The target was a stress-response A/B barrel domain-containing protein from Bacteroidota.

Target sequence: MIKHIVMFKITDAENIDDRLNKALKMKSVFDNLIERIDTIRFYEVGINSGNSDSAYDLVINSSFNTWSDLETYVKHPEHQEAIKLNKHIQKVKAVIDYEI

Starting nanobody, numbered sequentially along the chain: QVQLQESGGGLVQAGGSLRLSCAASGRTDNLYSMAWFRQTPGKEREFVAAINFLRDRTLYADSVKGRLTISRGNAKNTVSLQMNVLKPDDTAVYYCAAVYRVGGGKERYWGQGTQVTVSS

Structure prediction before any mutation:
Amino acid sequence: MIKHIVMFKITDAENIDDRLNKALKMKSVFDNLIERIDTIRFYEVGINSGNSDSAYDLVINSSFNTWSDLETYVKHPEHQEAIKLNKHIQKVKAVIDYEI
Amino acid sequence: QVQLQESGGGLVQAGGSLRLSCAASGRTDNLYSMAWFRQTPGKEREFVAAINFLRDRTLYADSVKGRLTISRGNAKNTVSLQMNVLKPDDTAVYYCAAVYRVGGGKERYWGQGTQVTVSS
């Protein structure tokens, strides 16, 4: 089983409320991809509730049965559309992939 | 552990009808949605229909609209797929899938599939 974990840090927010609204917007776009992309085994979109100076704003915590299933997800039109819908939000991304 | 059992597949002539059923067991709550997918040998699995249990909303692939109907079954955590005016192109293994809420996320489970064969 492959864990695919992606974190985003929003870089263009005017204030803390704007930052939260942008994170919620991103969440709303990704939250239901499991219904449309059949290779997703587990999918969770979380919003940071912590106060750490190093905290990111949003996490996509996902799992796949195989590396091929992850590749299908990455290339999937519904996933690419989700990325496109959020492209106007300036952000940095961190990714880790590992087997369990 | 969640388990899905499909039933109702078989051989039917073109223009005929079948009704597929799927029952989810092993968890009594947190069922989010159920769906049907189908696959022919050598092709990718394709979406057919889904029902969201929270909002009672249905979704269909364009290729099946008007011919296939997903609905809740009479028993808890069951769905049916009524298949009318069947075509040879509908020949496939039909897989049931269920999505459950798990903590703050969602998890998908698959059935083993049931064969539908449509002959001319």
């Amino acid at each position: 089983m492959i864990k695919h974990i992606v974190m985003f840090k929003i870089t263009d927010a005017e204030n803390i409320d704007d930052r939260l609204n942008k994170a919620l917007k991103m969440k709303s776009v990704f939250d239901n991809l499991i219904e449309r992309i059949d290779t997703i085994r587990f999918y969770e979109v979380g919003i940071n509730s912590g106060n750490s100076d190093s905290a990111y704003d949003l996490v996509i915590n996902s799992s796949f049965n195989t590396w091929s299933d992850l590749e299908t997800y990455v290339k999937h039109p519904e996933h690419q559309e989700a990325i496109k819908l959020n492209k106007h939000i300036q952000k940095v991304k961190a990714v880790i992939d590992y087997e369990i | 552990q969640v388990q899905l059992q499909e039933s109702g597949g078989g051989l039917v002539q073109a223009g005929g009808s079948l009704r597929l059923s799927c029952a989810a067991s092993g968890r009594t709550d947190n069922l989010y949605s159920m769906a049907w997918f189908r696959q022919t040998p050598g092709k990718e699995r394709e979406f057919v229909a889904a029902i969201n249990f929270l909002r009672d909303r249905t979704l269909y692939a364009d290729s099946v609209k008007g011919r296939l109907t997903i609905s809740r079954g009479n028993a808890k955590n069951t769905v049916s797929l009524q298949m009318n005016v069947l075509k040879p192109d509908d020949t496939a293994v039909y897989y049931c899938a269920a999505v459950y809420r798990v903590g703050g996320g969602k998890e998908r489970y698959w059935g083993q599939g049931t064969q539908v064969t449509v002959s001319s």

All structures and effects on binding were computed rather than measured, and may be mistaken.

## Variant 1: Y32A

The CDR1 swap Y32A left predicted binding essentially unchanged and was not kept. Tyr32 had hydrogen-bonded to target Asn32 and Glu35, whereas alanine made no stable contact. New contacts elsewhere, including binder Ser33 against Glu35, may have compensated.

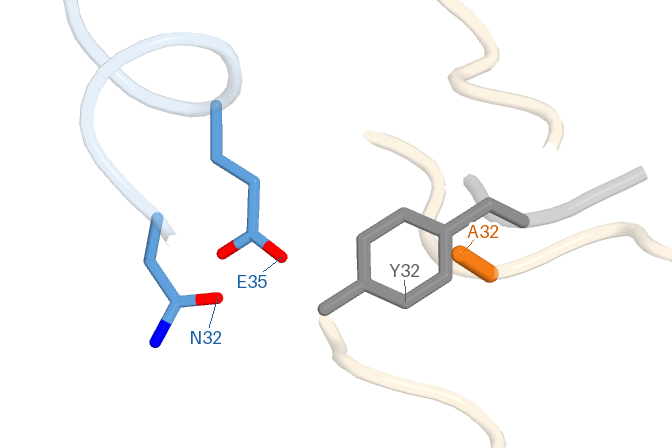
Y32A near target Asn32 and Glu35, with the old side chain in gray, the new in orange and target residues in blue. In every panel, a dashed line is a polar contact in that particular model; the text follows the consensus of the predictions, so the two can differ.

## Variant 2: G105N

With G105N in CDR3, the nanobody was predicted to bind more weakly, so glycine stayed. Asparagine lay against target Phe42 and Glu44, but the backbone hydrogen bonds from binder positions 104 and 105 to Glu44 disappeared. Glycine's flexibility may have helped the loop fit beside this target strand.

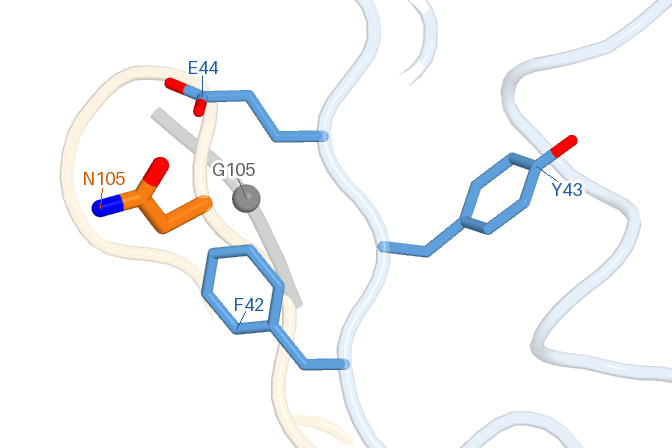
G105N beside target Phe42, Tyr43 and Glu44.

## Variant 3: N52G

The CDR2 variant N52G was predicted to bind more tightly and became the working design. Asn52 had only grazed target Glu35, and glycine made no lasting contact. Binder Phe37 and Phe47 now met target Arg36, and Phe47 also reached Glu35, although binder Tyr32 lost Glu35 and Gly104 lost its bond to target Glu44. Removing the side chain perhaps let the framework settle against the target helix.

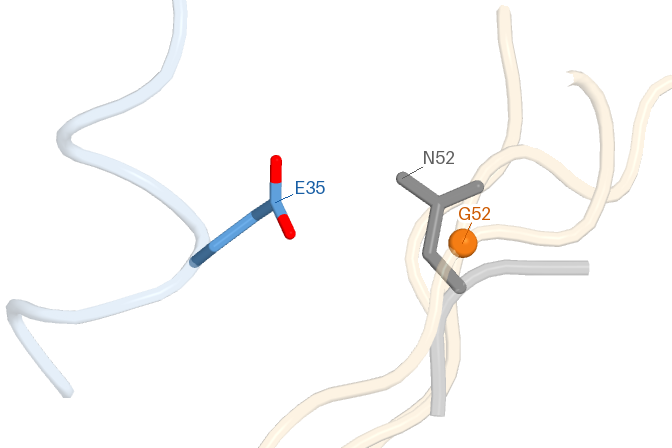
N52G near target Glu35.

## Variant 4: N30L

N30L in CDR1 made no appreciable difference to predicted binding and was set aside. Neither residue engaged the target consistently, suggesting that leucine's hydrophobic surface had nothing there to cover. Binder Ser33 gained a hydrogen bond to target Glu35 without evident benefit.

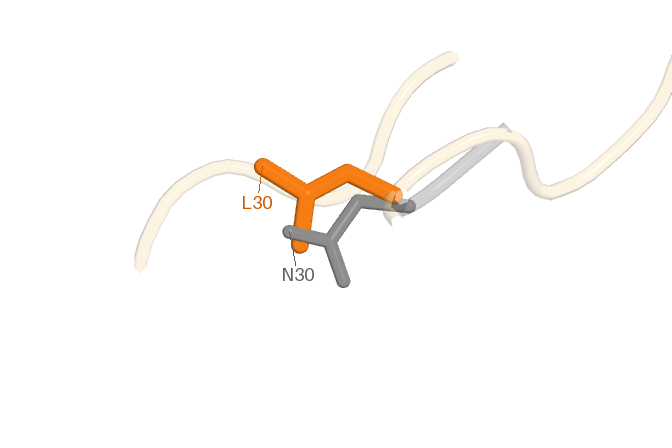
N30L, with no target residue near enough to be drawn.

## Variant 5: V99T and R108K

Two CDR3 swaps, V99T and R108K, gave a variant predicted to bind more tightly, and both were carried forward. Threonine rested on target Ile34 as valine had. Lysine preserved arginine's hydrogen bonds to the backbone of target Ile34, Ile37, Asp38 and Ile40, and its main-chain pairing with Arg41. The only new contact was binder Leu59 against target Arg36, so the contacts explained little, and neither swap could be credited alone.

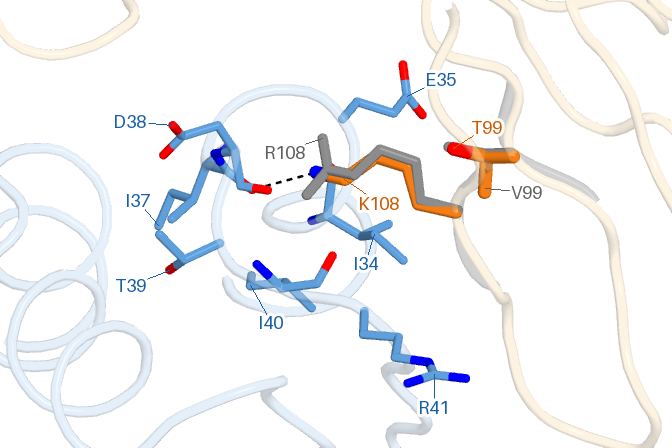
V99T and R108K with target Ile34, Glu35 and Ile37 through Arg41.

## Variant 6: T99I

After T99I in CDR3, the nanobody was predicted to bind more tightly, and this became the working design. Isoleucine reached target Glu35 as well as Ile34, its larger, nonpolar side chain probably fitting the helix surface better. Binder Ser33 gained a hydrogen bond to Glu35, and Phe37 extended to target Glu35 and Ile37, while binder Lys108 stopped packing against target Asp38.

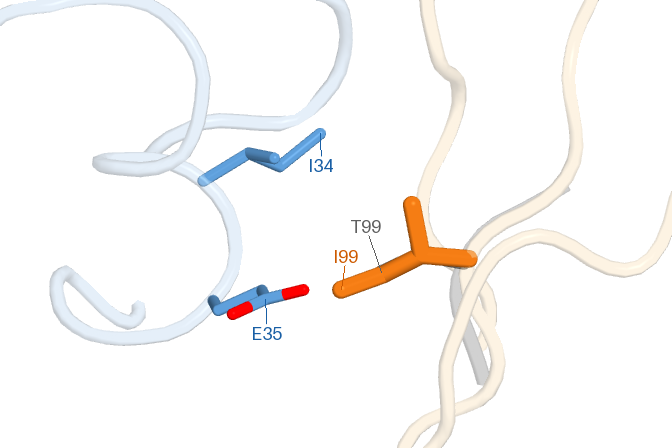
T99I beside target Ile34 and Glu35.

## Variant 7: S33N

The CDR1 variant S33N was predicted to bind much more weakly and was dropped. Serine had packed against target Glu35 and hydrogen-bonded to it; asparagine, perhaps too bulky, merely brushed it. Binder Tyr32 regained Glu35, but Phe37 and Phe47 lost it, and the binder's own Glu44 came near the like-charged target Asp38.

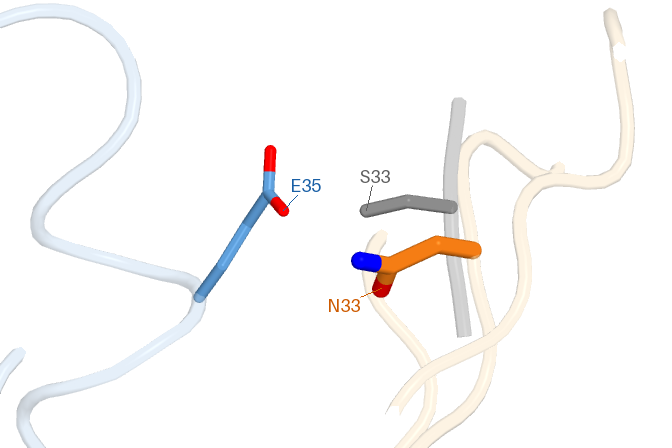
S33N beside target Glu35.

## Variant 8: K108W

Carrying K108W in CDR3, the nanobody was predicted to bind far more weakly, so lysine stayed. No reliable pose emerged. Lysine had bonded to the backbone of four target residues where a helix gives way to a loop. Such helix ends expose carbonyl oxygens that suit a positive charge, which the bulky, neutral tryptophan presumably could not replace.

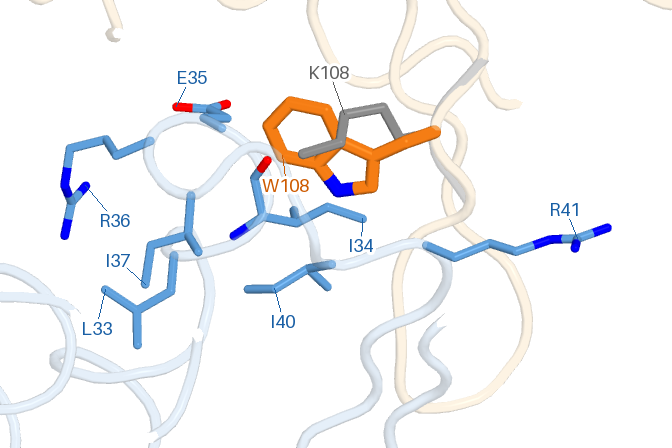
K108W laid onto the working design's pose, with target Leu33 through Ile37, Ile40 and Arg41.

## Variant 9: I99L and K106A

The variant combining I99L and K106A in CDR3 was predicted to bind much more weakly and was discarded. Leucine still touched target Ile34 and Glu35. Alanine kept the Ile34 contact and main-chain pairing with target Tyr43, but lacked lysine's salt bridge and hydrogen bond to target Asp31. That loss was a plausible cause, though leucine's different branching could also have mattered.

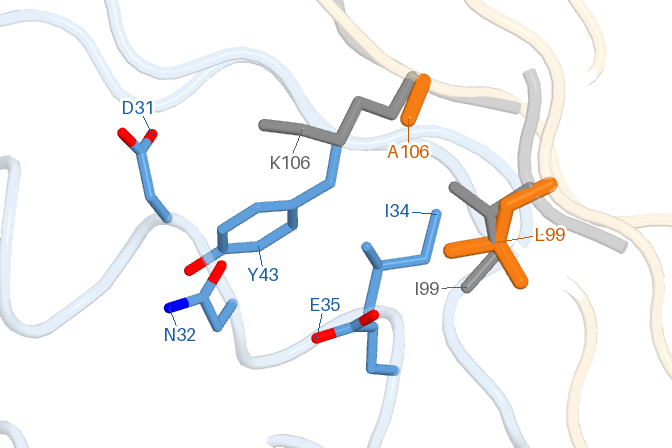
I99L and K106A with target Asp31, Asn32, Ile34, Glu35 and Tyr43.

## Variant 10: Y32F

Predicted binding was about the same with Y32F in CDR1, and tyrosine was retained. Without the hydroxyl, the ring lost its hydrogen bond to target Asn32 and only skimmed Asn32 and Glu35. Binder Lys106 also lost its bond to the target Asp31 backbone. As with Y32A, the tyrosine appeared dispensable.

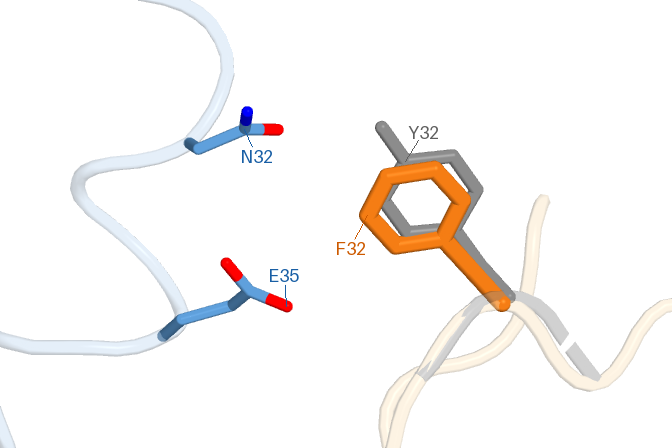
Y32F near target Asn32 and Glu35.

## Variant 11: I99L and K108N

Pairing I99L with K108N in CDR3 produced a nanobody predicted to bind far more weakly, and neither swap was kept. It could not be placed on the target with confidence. Short, uncharged asparagine was unlikely to reproduce lysine's bonds at the helix end, but its effect could not be separated from leucine's.

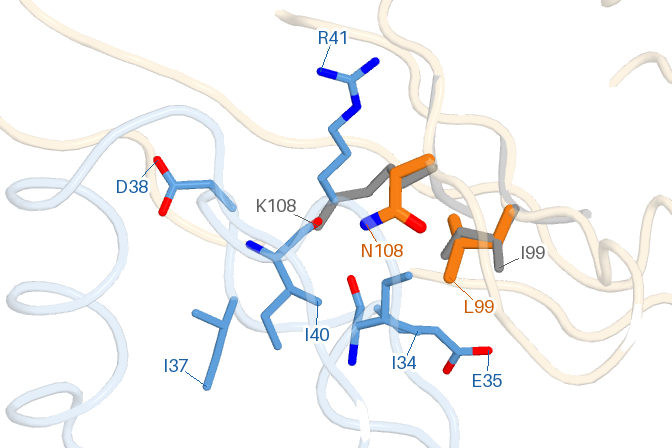
I99L and K108N laid onto the working design's pose, with target Ile34, Glu35, Ile37, Asp38, Ile40 and Arg41.

## Variant 12: R57N and I99M

With R57N in CDR2 and I99M in CDR3, the variant was predicted to bind much more weakly and was dropped. Its pose was uncertain. Asparagine lacked the charge behind Arg57's salt bridge to target Glu35, and flexible methionine may have fitted target Ile34 and Glu35 less snugly than isoleucine. Either or both could have been responsible.

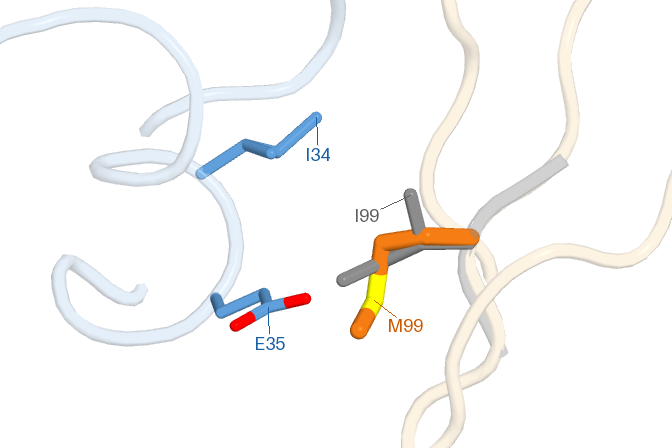
I99M laid onto the working design's pose, with target Ile34 and Glu35.

## Variant 13: G105R and K108M

The CDR3 swaps G105R and K108M yielded a variant predicted to bind far more weakly, leaving the working design unchanged. No dependable complex was obtained. Methionine resembles lysine in length but cannot donate its side-chain hydrogen bonds, while arginine may have crowded target Phe42 through Glu44, which glycine had lightly touched.

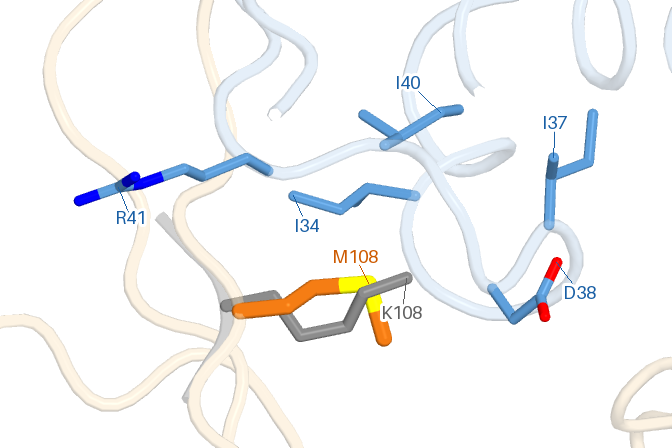
K108M laid onto the working design's pose, with target Ile34, Ile37, Asp38, Ile40 and Arg41.

## Variant 14: L59V and E107R

L59V in CDR2 and E107R in CDR3 together had little effect on predicted binding and were not adopted. The shorter valine loosened the contact with target Arg36. Position 107 stayed at the fringe of target Ile34, Arg41 and Phe42, which may explain why reversing its charge was tolerated.

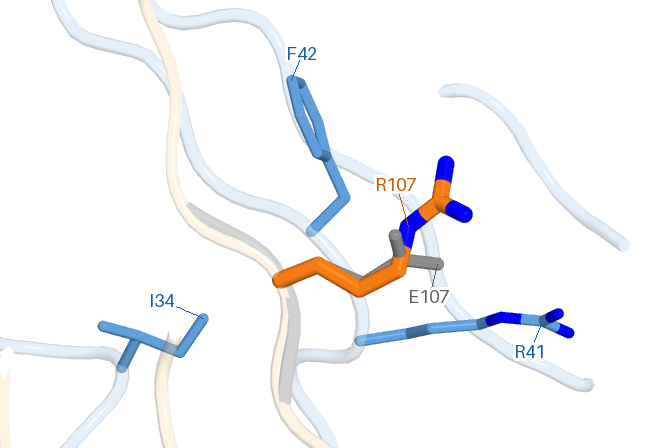
E107R near target Ile34, Arg41 and Phe42.

## Variant 15: G105W and E107D

A nanobody bearing G105W and E107D in CDR3 was predicted to bind much more weakly and was set aside. Tryptophan lay against target Met1, Arg41 and Phe42, while aspartate made no persistent contact. The binder shifted, and its Phe37 lost target Glu35 and Arg36. Bulk at position 105 may have forced the move, although neither swap was tested alone.

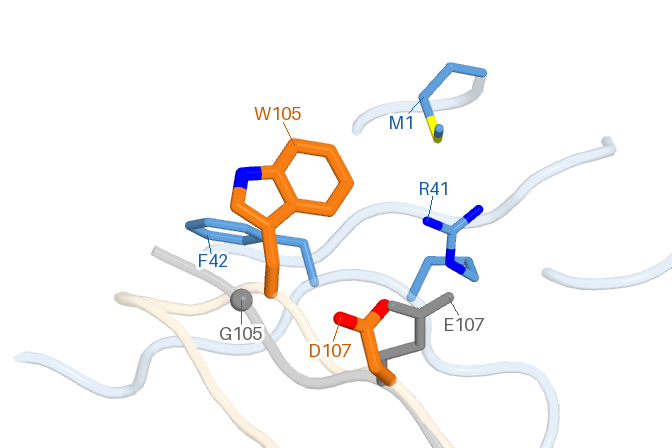
G105W and E107D with target Met1, Arg41 and Phe42, the old binder laid onto the new pose.

## Variant 16: G104N

G104N in CDR3 was predicted to bind about as tightly as the working design, which kept glycine. Asparagine turned a glancing contact with target Glu44 into packing. There seemed to be room for a side chain here, but no clear gain from this one.

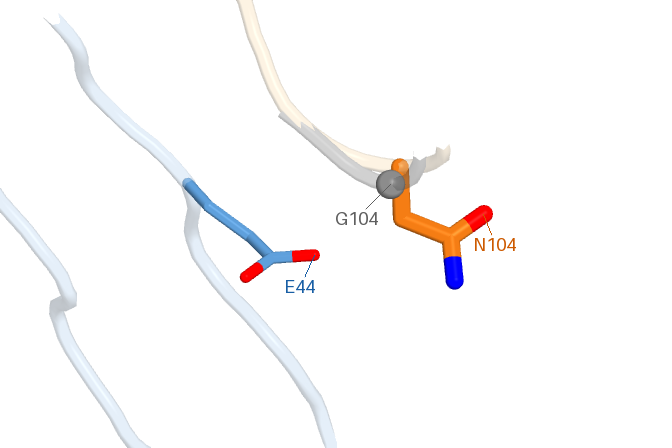
G104N beside target Glu44.

## Variant 17: K108G

The CDR3 variant K108G was predicted to bind far more weakly and was not kept. Its placement on the target was unresolved. Glycine could in principle still pair with the backbone of target Arg41, so the result pointed to lysine's side-chain bonds, though added loop flexibility may have contributed.

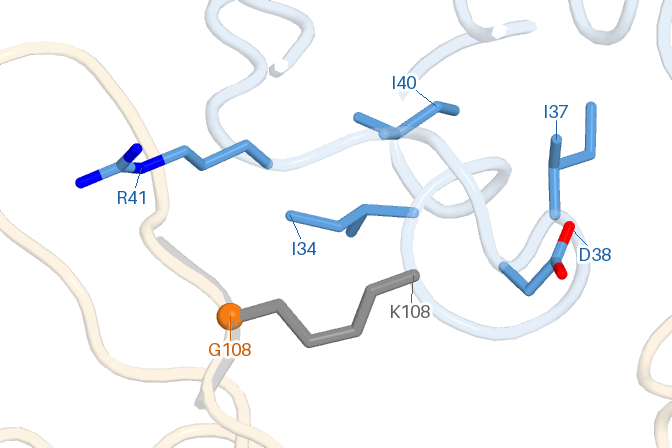
K108G laid onto the working design's pose, with target Ile34, Ile37, Asp38, Ile40 and Arg41.

## Final design

The best design was variant 6, which carried N52G, V99I (by way of threonine) and R108K. It was predicted to bind far more tightly than the starting nanobody, with a confidently modelled interface.

Final sequence: QVQLQESGGGLVQAGGSLRLSCAASGRTDNLYSMAWFRQTPGKEREFVAAIGFLRDRTLYADSVKGRLTISRGNAKNTVSLQMNVLKPDDTAVYYCAAIYRVGGGKEKYWGQGTQVTVSS

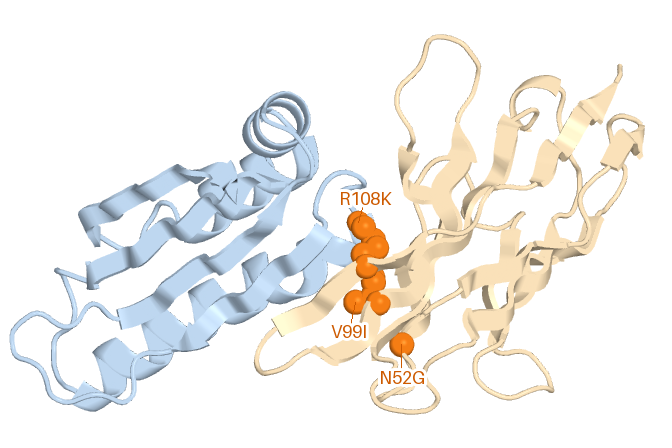
The final complex, with the target in pale blue, the binder in pale orange and side chains differing from the start as orange spheres.

## What the predictions favored

The predictions favored a CDR3 whose main chain paired with target Arg41 and Tyr43, with a long, positive side chain at binder position 108 bonding to the backbone at the target's helix end. Lysine or arginine served, and every variant with neither fared far worse. Binder position 99 preferred isoleucine to threonine against target Ile34 and Glu35; leucine and methionine appeared only in unfavorable double swaps. Salt bridges from binder Lys106 to target Asp31 and binder Arg57 to target Glu35 seemed worth preserving, though neither was tested alone.

Around target Glu35 and Arg36, the models favored small binder residues, Ser33 and Gly52, alongside the aromatic framework residues Phe37 and Phe47. Binder positions 30, 32, 59, 104 and 107 tolerated some change without benefit. The swaps to avoid were those that removed the charge at 108, enlarged Ser33 to asparagine or put a side chain on Gly105.